Nanobody designs against beta-alanyl-CoA:ammonia lyase

A helical glutamate, with an isoleucine and a leucine one turn further along, was the most distinctive residue of this site on Clostridium beta-alanyl-CoA:ammonia lyase. It placed a negative charge beside a hydrophobic patch. All structures and binding outcomes described here were computed, not measured.

Target sequence: MRETAVLNKKISTEDFANDRGIINVTRQFDYWGDVETEIMILCFGDESLCLGYHNAEFYEDVYLGDYLEFKATLIKSGNTSRTIRLETYKIATPTWRINKGNVPKELMTYFEKPKLIAEATSILVVKKELQRGEQPDGIIRDPWREVKL

Starting nanobody, numbered sequentially along the chain: QVQLVETGGGLVQAGGSLRLSCAASGRTFRKHIIAWFRQAPGTEREFVALILVLGSTIYADSVKGRFVISRDNDKNMAYLQMNSLKSEDTAIYYCGAKRPSPGAPVYKAEAYDYWGQGTQVTVSS

Structure prediction before any mutation:
């Protein structure tokens, strides 16, 4: 887990689906925040500050019971800035949502491959004194004595 | 508001093993970084190990390869498996919790908002 962090999540009632069973896109930003924070602490130090998002696109609704993967990938590093690609994949959906037949409520349909249903780019800042390990400028910083990569 | 209670301390021979548990209360446990620190008499709390929200781990050099931190968010538990114990591991072990936020580095005790009361680990020859 060097430049990528992943969270797999089955969408539940805690995600506040509306009366059509659709969750608000703000839940995707919450889960994207979780995966980007993990990679930033592990790879570059602690304490990042999100400066903004670019090109957030949402291609499909997310339904209660959907099984998702949230992914953050480091794609560019400056001295203190880090650019993260954020993705949401739909791995599976309840079968009754796509098959009008008489199917068990718990039955899930897995796609042949995860389907990209949302993406964004985020820009984060990590102060130099909080950075650790190998940095883009070639300097190894170690404000912590131990890092497990 | 998170309350933490450590258990599993005790007396053990050098080379032995011990498993510490940190029981947490509160619905937000899974949103916290969990760390173990230790304190020998006359010293400051020393970082031992931490586990991030999504399960990534960091260890102090002195325990790397001997200790394993883990968490079970469904049970609101974190664990420290301590193997190949040495006399220098003797200390009171504290479980700490913090939410990810700008501030002190995660290996510093001052970064942590909640602490347990500690459990004594004593390693004898």
């Amino acid at each position: 887990m060097r430049e990528t962090a992943v969270l797999n999540k089955k969408i539940s009632t805690e995600d506040f689906a509306n009366d059509r069973g659709i969750i608000n896109v703000t839940r995707q930003f919450d889960y994207w925040g979780d995966v980007e924070t993990e990679i930033m602490i592990l790879c570059f130090g602690d304490e990042s500050l999100c400066l903004g998002y670019h090109n957030a696109e949402f291609y499909e609704d997310v339904y209660l019971g959907d099984y998702l993967e949230f992914k953050a990938t480091l794609i560019k590093s400056g001295n203190t800035s880090r650019t993260i690609r954020l993705e949401t994949y739909k791995i599976a959906t309840p079968t009754w949502r796509i098959n009008k037949g008489n199917v068990p409520k718990e039955l899930m349909t897995y796609f042949e491959k995860p389907k990209l249903i949302a993406e964004a780019t985020s820009i984060l800042v990590v102060k130099k004194e909080l950075q650790r390990g190998e940095q883009p400028d070639g300097i190894i910083r170690d404000p912590w004595r131990e890092v497990k990569l | 508001q998170v309350q933490l209670v450590e258990t599993g301390g005790g007396l053990v021979q050098a080379g032995g093993s011990l498993r510490l548990s940190c029981a947490a209360s509160g619905r937000t446990f899974r949103k916290h970084i969990i760390a173990w620190f230790r304190q020998a008499p006359g010293t400051e709390r020393e970082f031992v190990a931490l586990i991030l929200v999504l399960g990534s781990t960091i260890y102090a050099d002195s325990v790397k390869g001997r200790f394993v931190i883990s968490r079970d968010n469904d049970k609101n538990m974190a664990y420290l498996q301590m193997n190949s114990l040495k006399s220098e591991d003797t200390a009171i072990y504290y479980c700490g919790a913090k939410r990810p936020s700008p501030g002190a580095p995660v290996y510093k005790a001052e970064a942590y908002d909640y602490w347990g009361q500690g459990t004594q680990v004593t390693v004898s020859s």

In the starting model, the binder's CDR2 lay against that helix, hydrogen bonding to target Glu38 and packing on Ile41 and Leu42. Binder Lys31 in CDR1 and Lys98 in CDR3 formed salt bridges with target Asp34 and Glu47, respectively. Each round mutated the parent sequence, meaning the best design so far, which was replaced only when predicted binding improved.

In round 1, Leu54Phe + Gly103Ser sharply reduced predicted binding. Binder Leu54 had packed against target Leu7, Val35 and Glu38, while Gly103 only grazed target Leu130. The variant could not be placed reliably, so crowding by the larger ring was only a possible explanation.

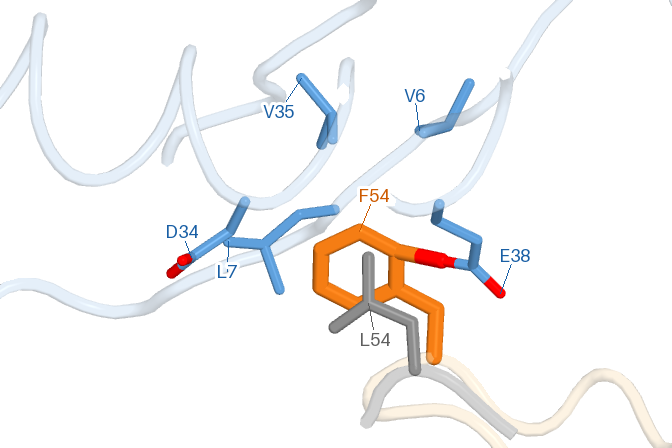
Leu54Phe near target Leu7, Val35 and Glu38, with the old side chain gray, the new one orange and target residues blue. The close-ups each come from a single predicted structure, whose polar contacts are dashed; the text goes by what most predictions agree on, which may be fewer bonds.

Round 2, Leu52Phe + Pro102Tyr, scored below the parent sequence. Binder Leu52 had rested on target Glu38, Ile41 and Leu42, and Pro102 had brushed target Glu47 and Ser48. With no trustworthy model of the new complex, neither aromatic could be singled out.

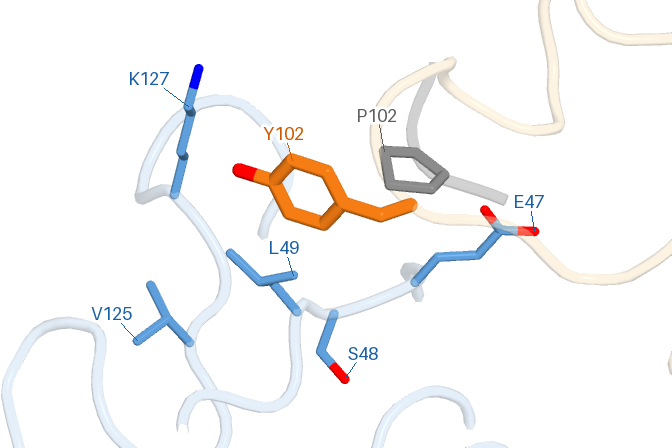
Pro102Tyr beside target Glu47, Ser48 and Leu49.

Leu52Tyr + Tyr107Lys, in round 3, was predicted to bind worse. It put another ring against the target helix and removed the binder tyrosine that had packed on target Trp144. The binding mode was again uncertain.

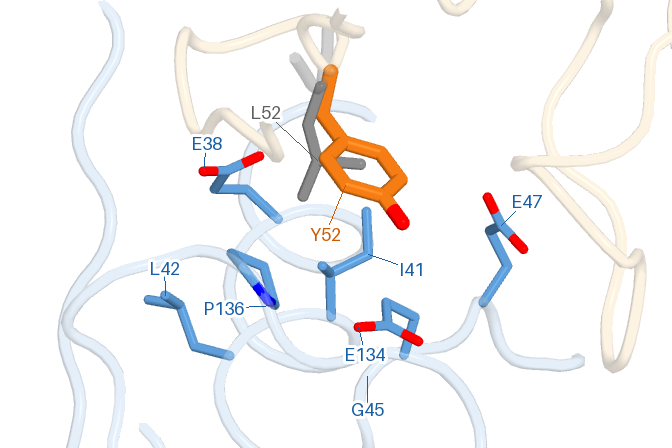
Leu52Tyr near target Glu38, Ile41 and Leu42.

With Leu52Phe + Thr57Pro in round 4, predicted affinity fell steeply, and no dependable pose emerged. Binder Thr57 had made no lasting contact, though proline could have distorted CDR2. Every variant with an aromatic at 52 had lost ground, suggesting that leucine fitted the helix better, although each carried a second mutation.

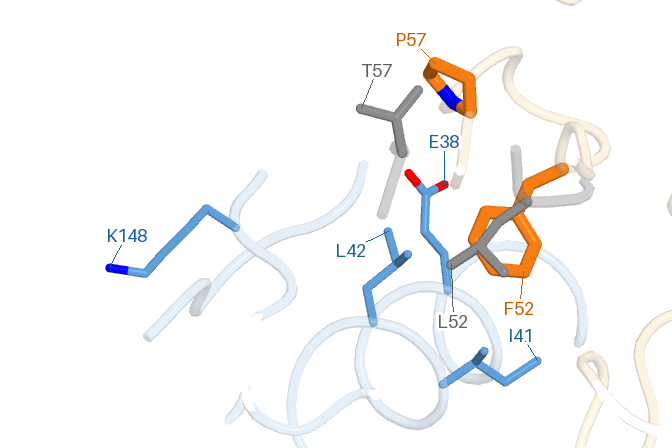
Leu52Phe + Thr57Pro with target Glu38, Ile41 and Leu42.

Round 5 introduced Pro102Thr + Gly103Trp and left predicted binding essentially unchanged. Binder Thr102 stayed at the margin of target Glu47 and Ser48, while Trp103 packed on target Leu49, Lys127 and Leu130. This pose evidently had room for a large side chain, but the added contact brought no net gain.

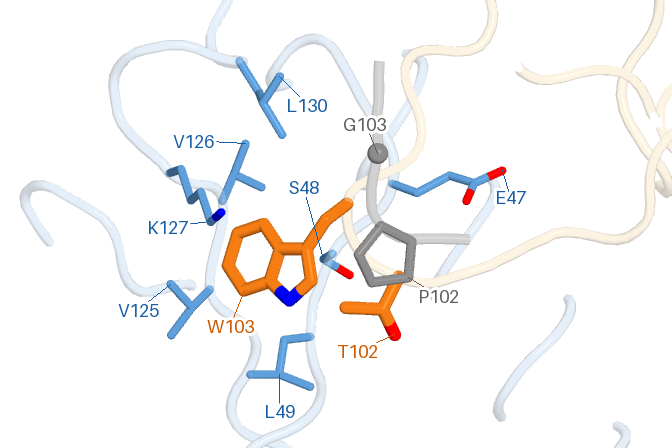
Pro102Thr + Gly103Trp near target Glu47, Leu49, Lys127 and Leu130.

Pro105Lys + Asp113Ala scored about level with the parent sequence in round 6. Binder residue 105 moved from target Trp144 to Leu130, and residue 113 stayed clear of the interface. The nanobody shifted, adding a salt bridge from its Lys31 to target Asp30 and a backbone hydrogen bond from its Val106 to target Asp46, with no apparent benefit.

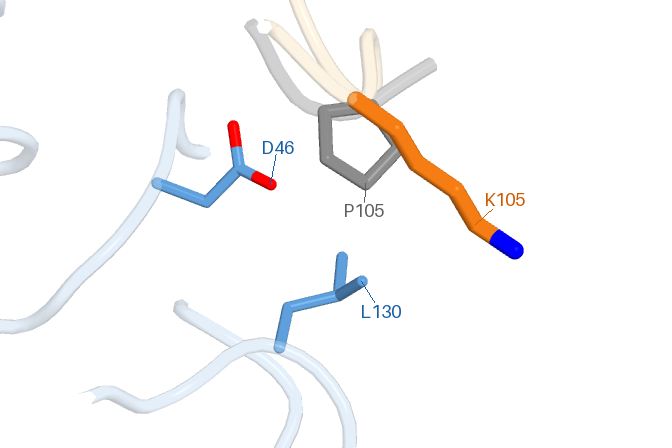
Pro105Lys near target Asp46 and Leu130, with the old binder laid onto the new pose.

In round 7, Thr57Arg + Gly103Arg was expected neither to help nor to hurt. Despite the site's many acidic residues, neither arginine found a steady partner, although a shift let binder Pro102 pack on target Glu47 and Leu49. The starting design remained the parent sequence.

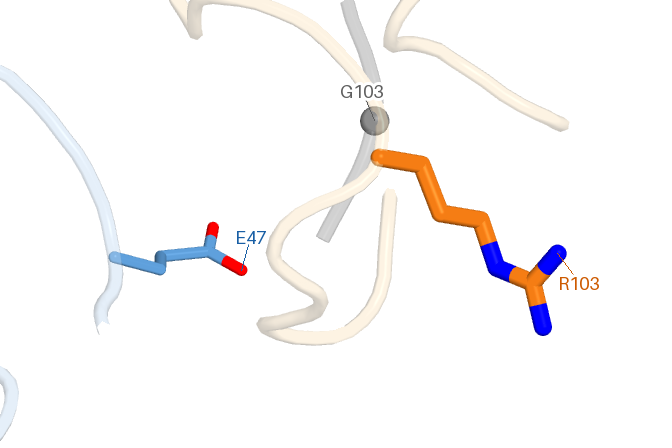
Gly103Arg with target Glu47.

Gly103Leu + Pro105Thr improved predicted binding in round 8, and both mutations were carried forward. In a shifted pose, binder Leu103 packed on target Leu49 and Lys127 and formed a backbone-to-backbone hydrogen bond with Ser48. Binder Thr105 traded the proline's packing on target Trp144 for a hydrogen bond to Asp46. Binder Val106 and Tyr107 also gained hydrogen bonds, to target Asp46 and Gly45. Since similar packing by Trp103 had brought no gain, these polar links were a plausible source of the improvement.

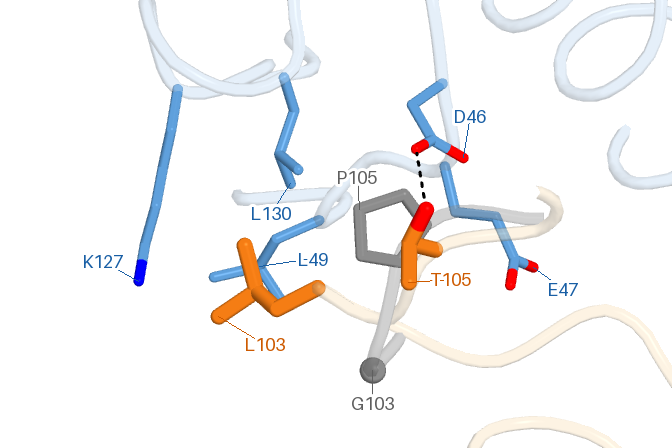
Gly103Leu + Pro105Thr near target Asp46, Leu49 and Lys127, with the old binder laid onto the new pose.

In round 9, Lys31Asp + Leu103Pro + Thr105Arg raised predicted affinity, giving a new parent sequence. The pose moved, and binder Arg105 bonded backbone to backbone with target Asp46 and took over from binder Lys98 in the salt bridge to target Glu47. Binder Pro103 still packed on target Leu49 but lost the bond to Ser48. At binder position 31, aspartate gave up the bridge to target Asp34 and exchanged a like-charged neighbor, target Arg27, for another, Glu14. Arginine's fit to the acidic loop was the most obvious gain, but it was not tested alone.

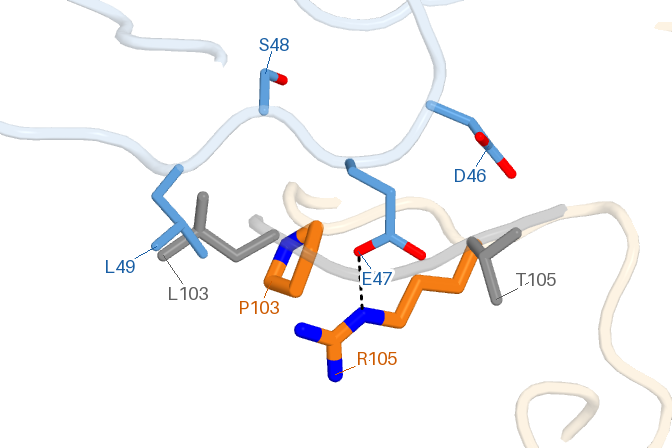
Leu103Pro + Thr105Arg along target Asp46 to Leu49, with the old binder laid onto the new pose.

Thr28Asp + Ser56Tyr, in round 10, was expected to hurt binding. Binder Asp28 formed a salt bridge with target Lys9 but sat close to the negative Glu14, which threonine had only skimmed. Binder Tyr56 kept the serine's contacts with target Arg2 and Leu42 and added packing on Arg2, while binder Leu54 came off target Leu7. Repulsion or that lost packing may have outweighed the additions.

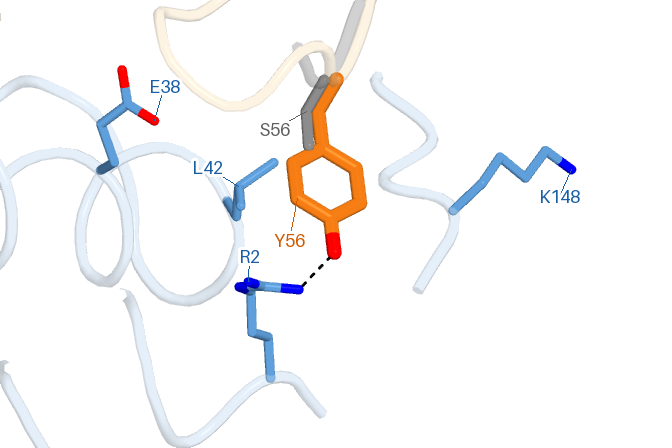
Ser56Tyr among target Arg2, Glu38 and Leu42.

Round 11, Ala104Gly + Lys108His, scored above the parent sequence and replaced it. Binder His108 hydrogen bonded to target Glu47, which the lysine had scarcely reached. Gly104 surrendered the alanine's packing on target Ile41 and Asp46 and its backbone bond to Asp46. Glycine's flexibility may have let CDR3 resettle, since the pose shifted and binder Pro100 moved from target Asp34 to Asp30. Binder Ile58 also gained packing on target Ile41, and binder Arg27 on target Glu14.

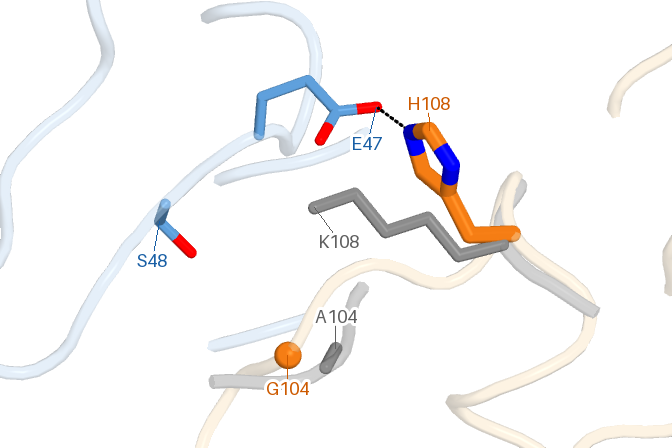
Ala104Gly + Lys108His beside target Glu47 and Ser48, with the old binder laid onto the new pose.

Predicted binding was reduced by Asp31Glu + Leu50Tyr + Tyr107Trp in round 12. Binder Glu31 kept the salt bridge that Asp31 had by then formed with target Lys9, and Tyr50 newly reached target Ile41. Binder Trp107 still packed on target Arg132 but moved from Asp46 to Glu47, hydrogen bonding to it as binder His108 lost its own bond there. Binder Leu54 again left target Leu7. The larger side chains seemed to displace useful contacts as they made new ones.

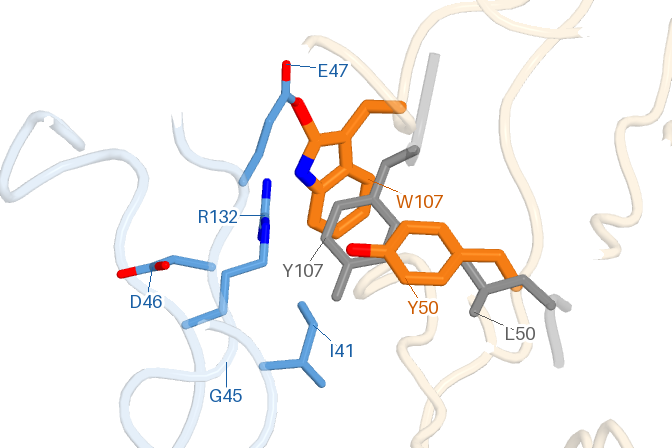
Leu50Tyr + Tyr107Trp with target Ile41, Asp46, Glu47 and Arg132.

Ser56Ala + Pro103Phe was predicted to bind far worse in round 13. Binder Ala56 still touched target Leu42 but lacked the hydroxyl for the serine's hydrogen bond to Glu38. Binder Pro103 had come to nestle against target Gly33, Glu36 and Leu124, whereas phenylalanine made only glancing contact with Ser48 and Leu49. Binder Pro100 also lost target Asp30 and Tyr31. The bulk tolerated at 103 in the starting design may no longer have fitted.

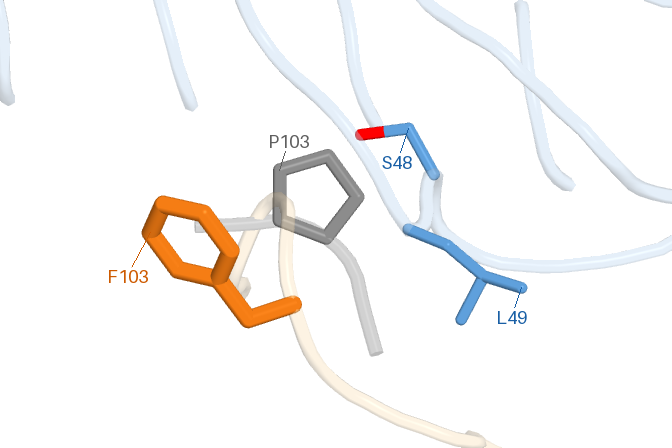
Pro103Phe near target Ser48 and Leu49, with the old binder laid onto the new pose.

In round 14, Asp31Lys + Pro103Gly restored two starting residues, and predicted affinity fell sharply. Binder Lys31 lost the bridge to target Lys9 and lay near the positive target Arg27. Binder Gly103 made a backbone bond to target Ser48 but none of the proline's packing, and the shifted pose pulled binder Pro100 off target Asp30. Together with round 13, this suggested that proline's compact ring held CDR3 in place, though the charge reversal could also have contributed.

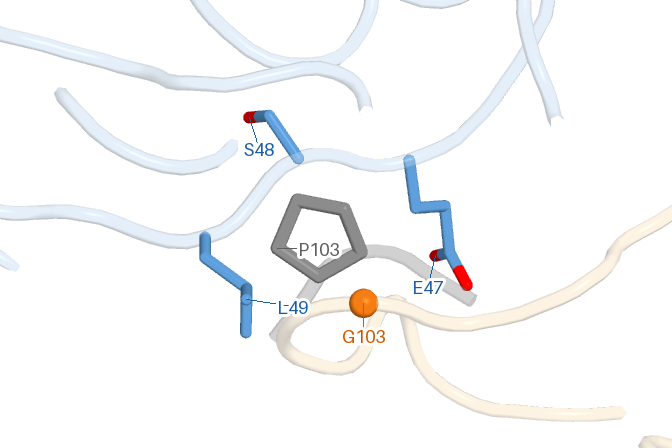
Pro103Gly beside target Glu47, Ser48 and Leu49, with the old binder laid onto the new pose.

Thr28Lys + Ile58Phe was predicted to bind better in round 15, and both mutations were kept. Binder Lys28 packed on target Glu14 and hydrogen bonded to its backbone, despite lying near target Arg27. Binder Phe58 retained the isoleucine's contact with target Ile41 and extended to Gly45 and Arg132. Either the positive charge beside Glu14 or the broader ring could have accounted for the gain.

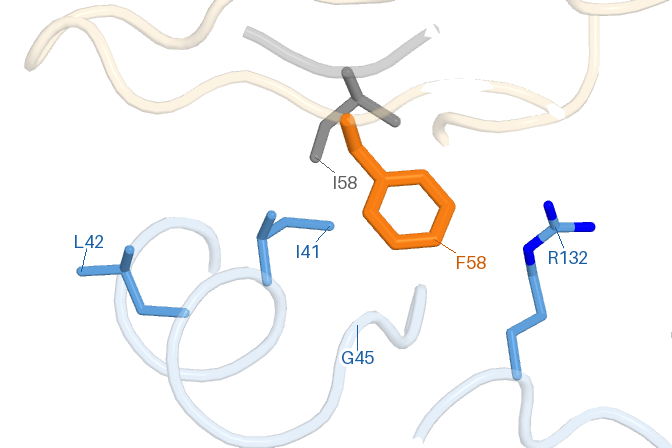
Ile58Phe with target Ile41, Leu42, Gly45 and Arg132.

That design was the best overall, with a confidently modelled interface and predicted binding far above the start. It carried Thr28Lys + Lys31Asp + Ile58Phe + Gly103Pro + Ala104Gly + Pro105Arg + Lys108His.

Final sequence: QVQLVETGGGLVQAGGSLRLSCAASGRKFRDHIIAWFRQAPGTEREFVALILVLGSTFYADSVKGRFVISRDNDKNMAYLQMNSLKSEDTAIYYCGAKRPSPPGRVYHAEAYDYWGQGTQVTVSS

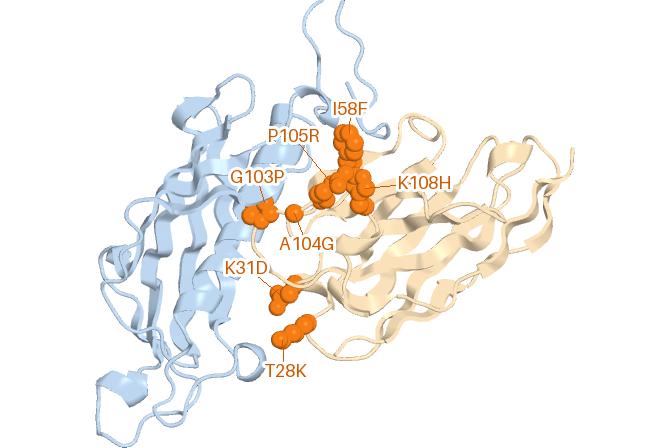
The whole final complex, with the target pale blue, the binder pale orange and side chains that differ from the start as orange spheres.

Against the target helix bearing Glu38, Ile41 and Leu42, the predictions favored leucines at binder positions 52 and 54, a small hydroxyl at 56 to bond with Glu38, and phenylalanine at 58. Along the target's Gly45 to Ser48 loop, they favored backbone hydrogen bonds from binder Gly104, Val106 and Tyr107, with Arg105 and His108 engaging target Glu47 and the tyrosine ring lying on target Arg132. Binder prolines at 100 and 103 packed on target Asp30 and Tyr31 and on Gly33, Glu36 and Leu124, respectively. In CDR1, the preferred design had lysine at 28 facing target Glu14 and aspartate at 31 facing target Lys9.

The predictions disfavored variants with aromatics at binder positions 52, 54 or 56, an acid at 28, enlargement at 31, 50 and 107 together, or replacement of Pro103 once it was seated. Because mutations always came in groups, these preferences were inferences about individual positions. Overall, the predictions favored side chains matched to the local space and charge over extra bulk or unpaired charges.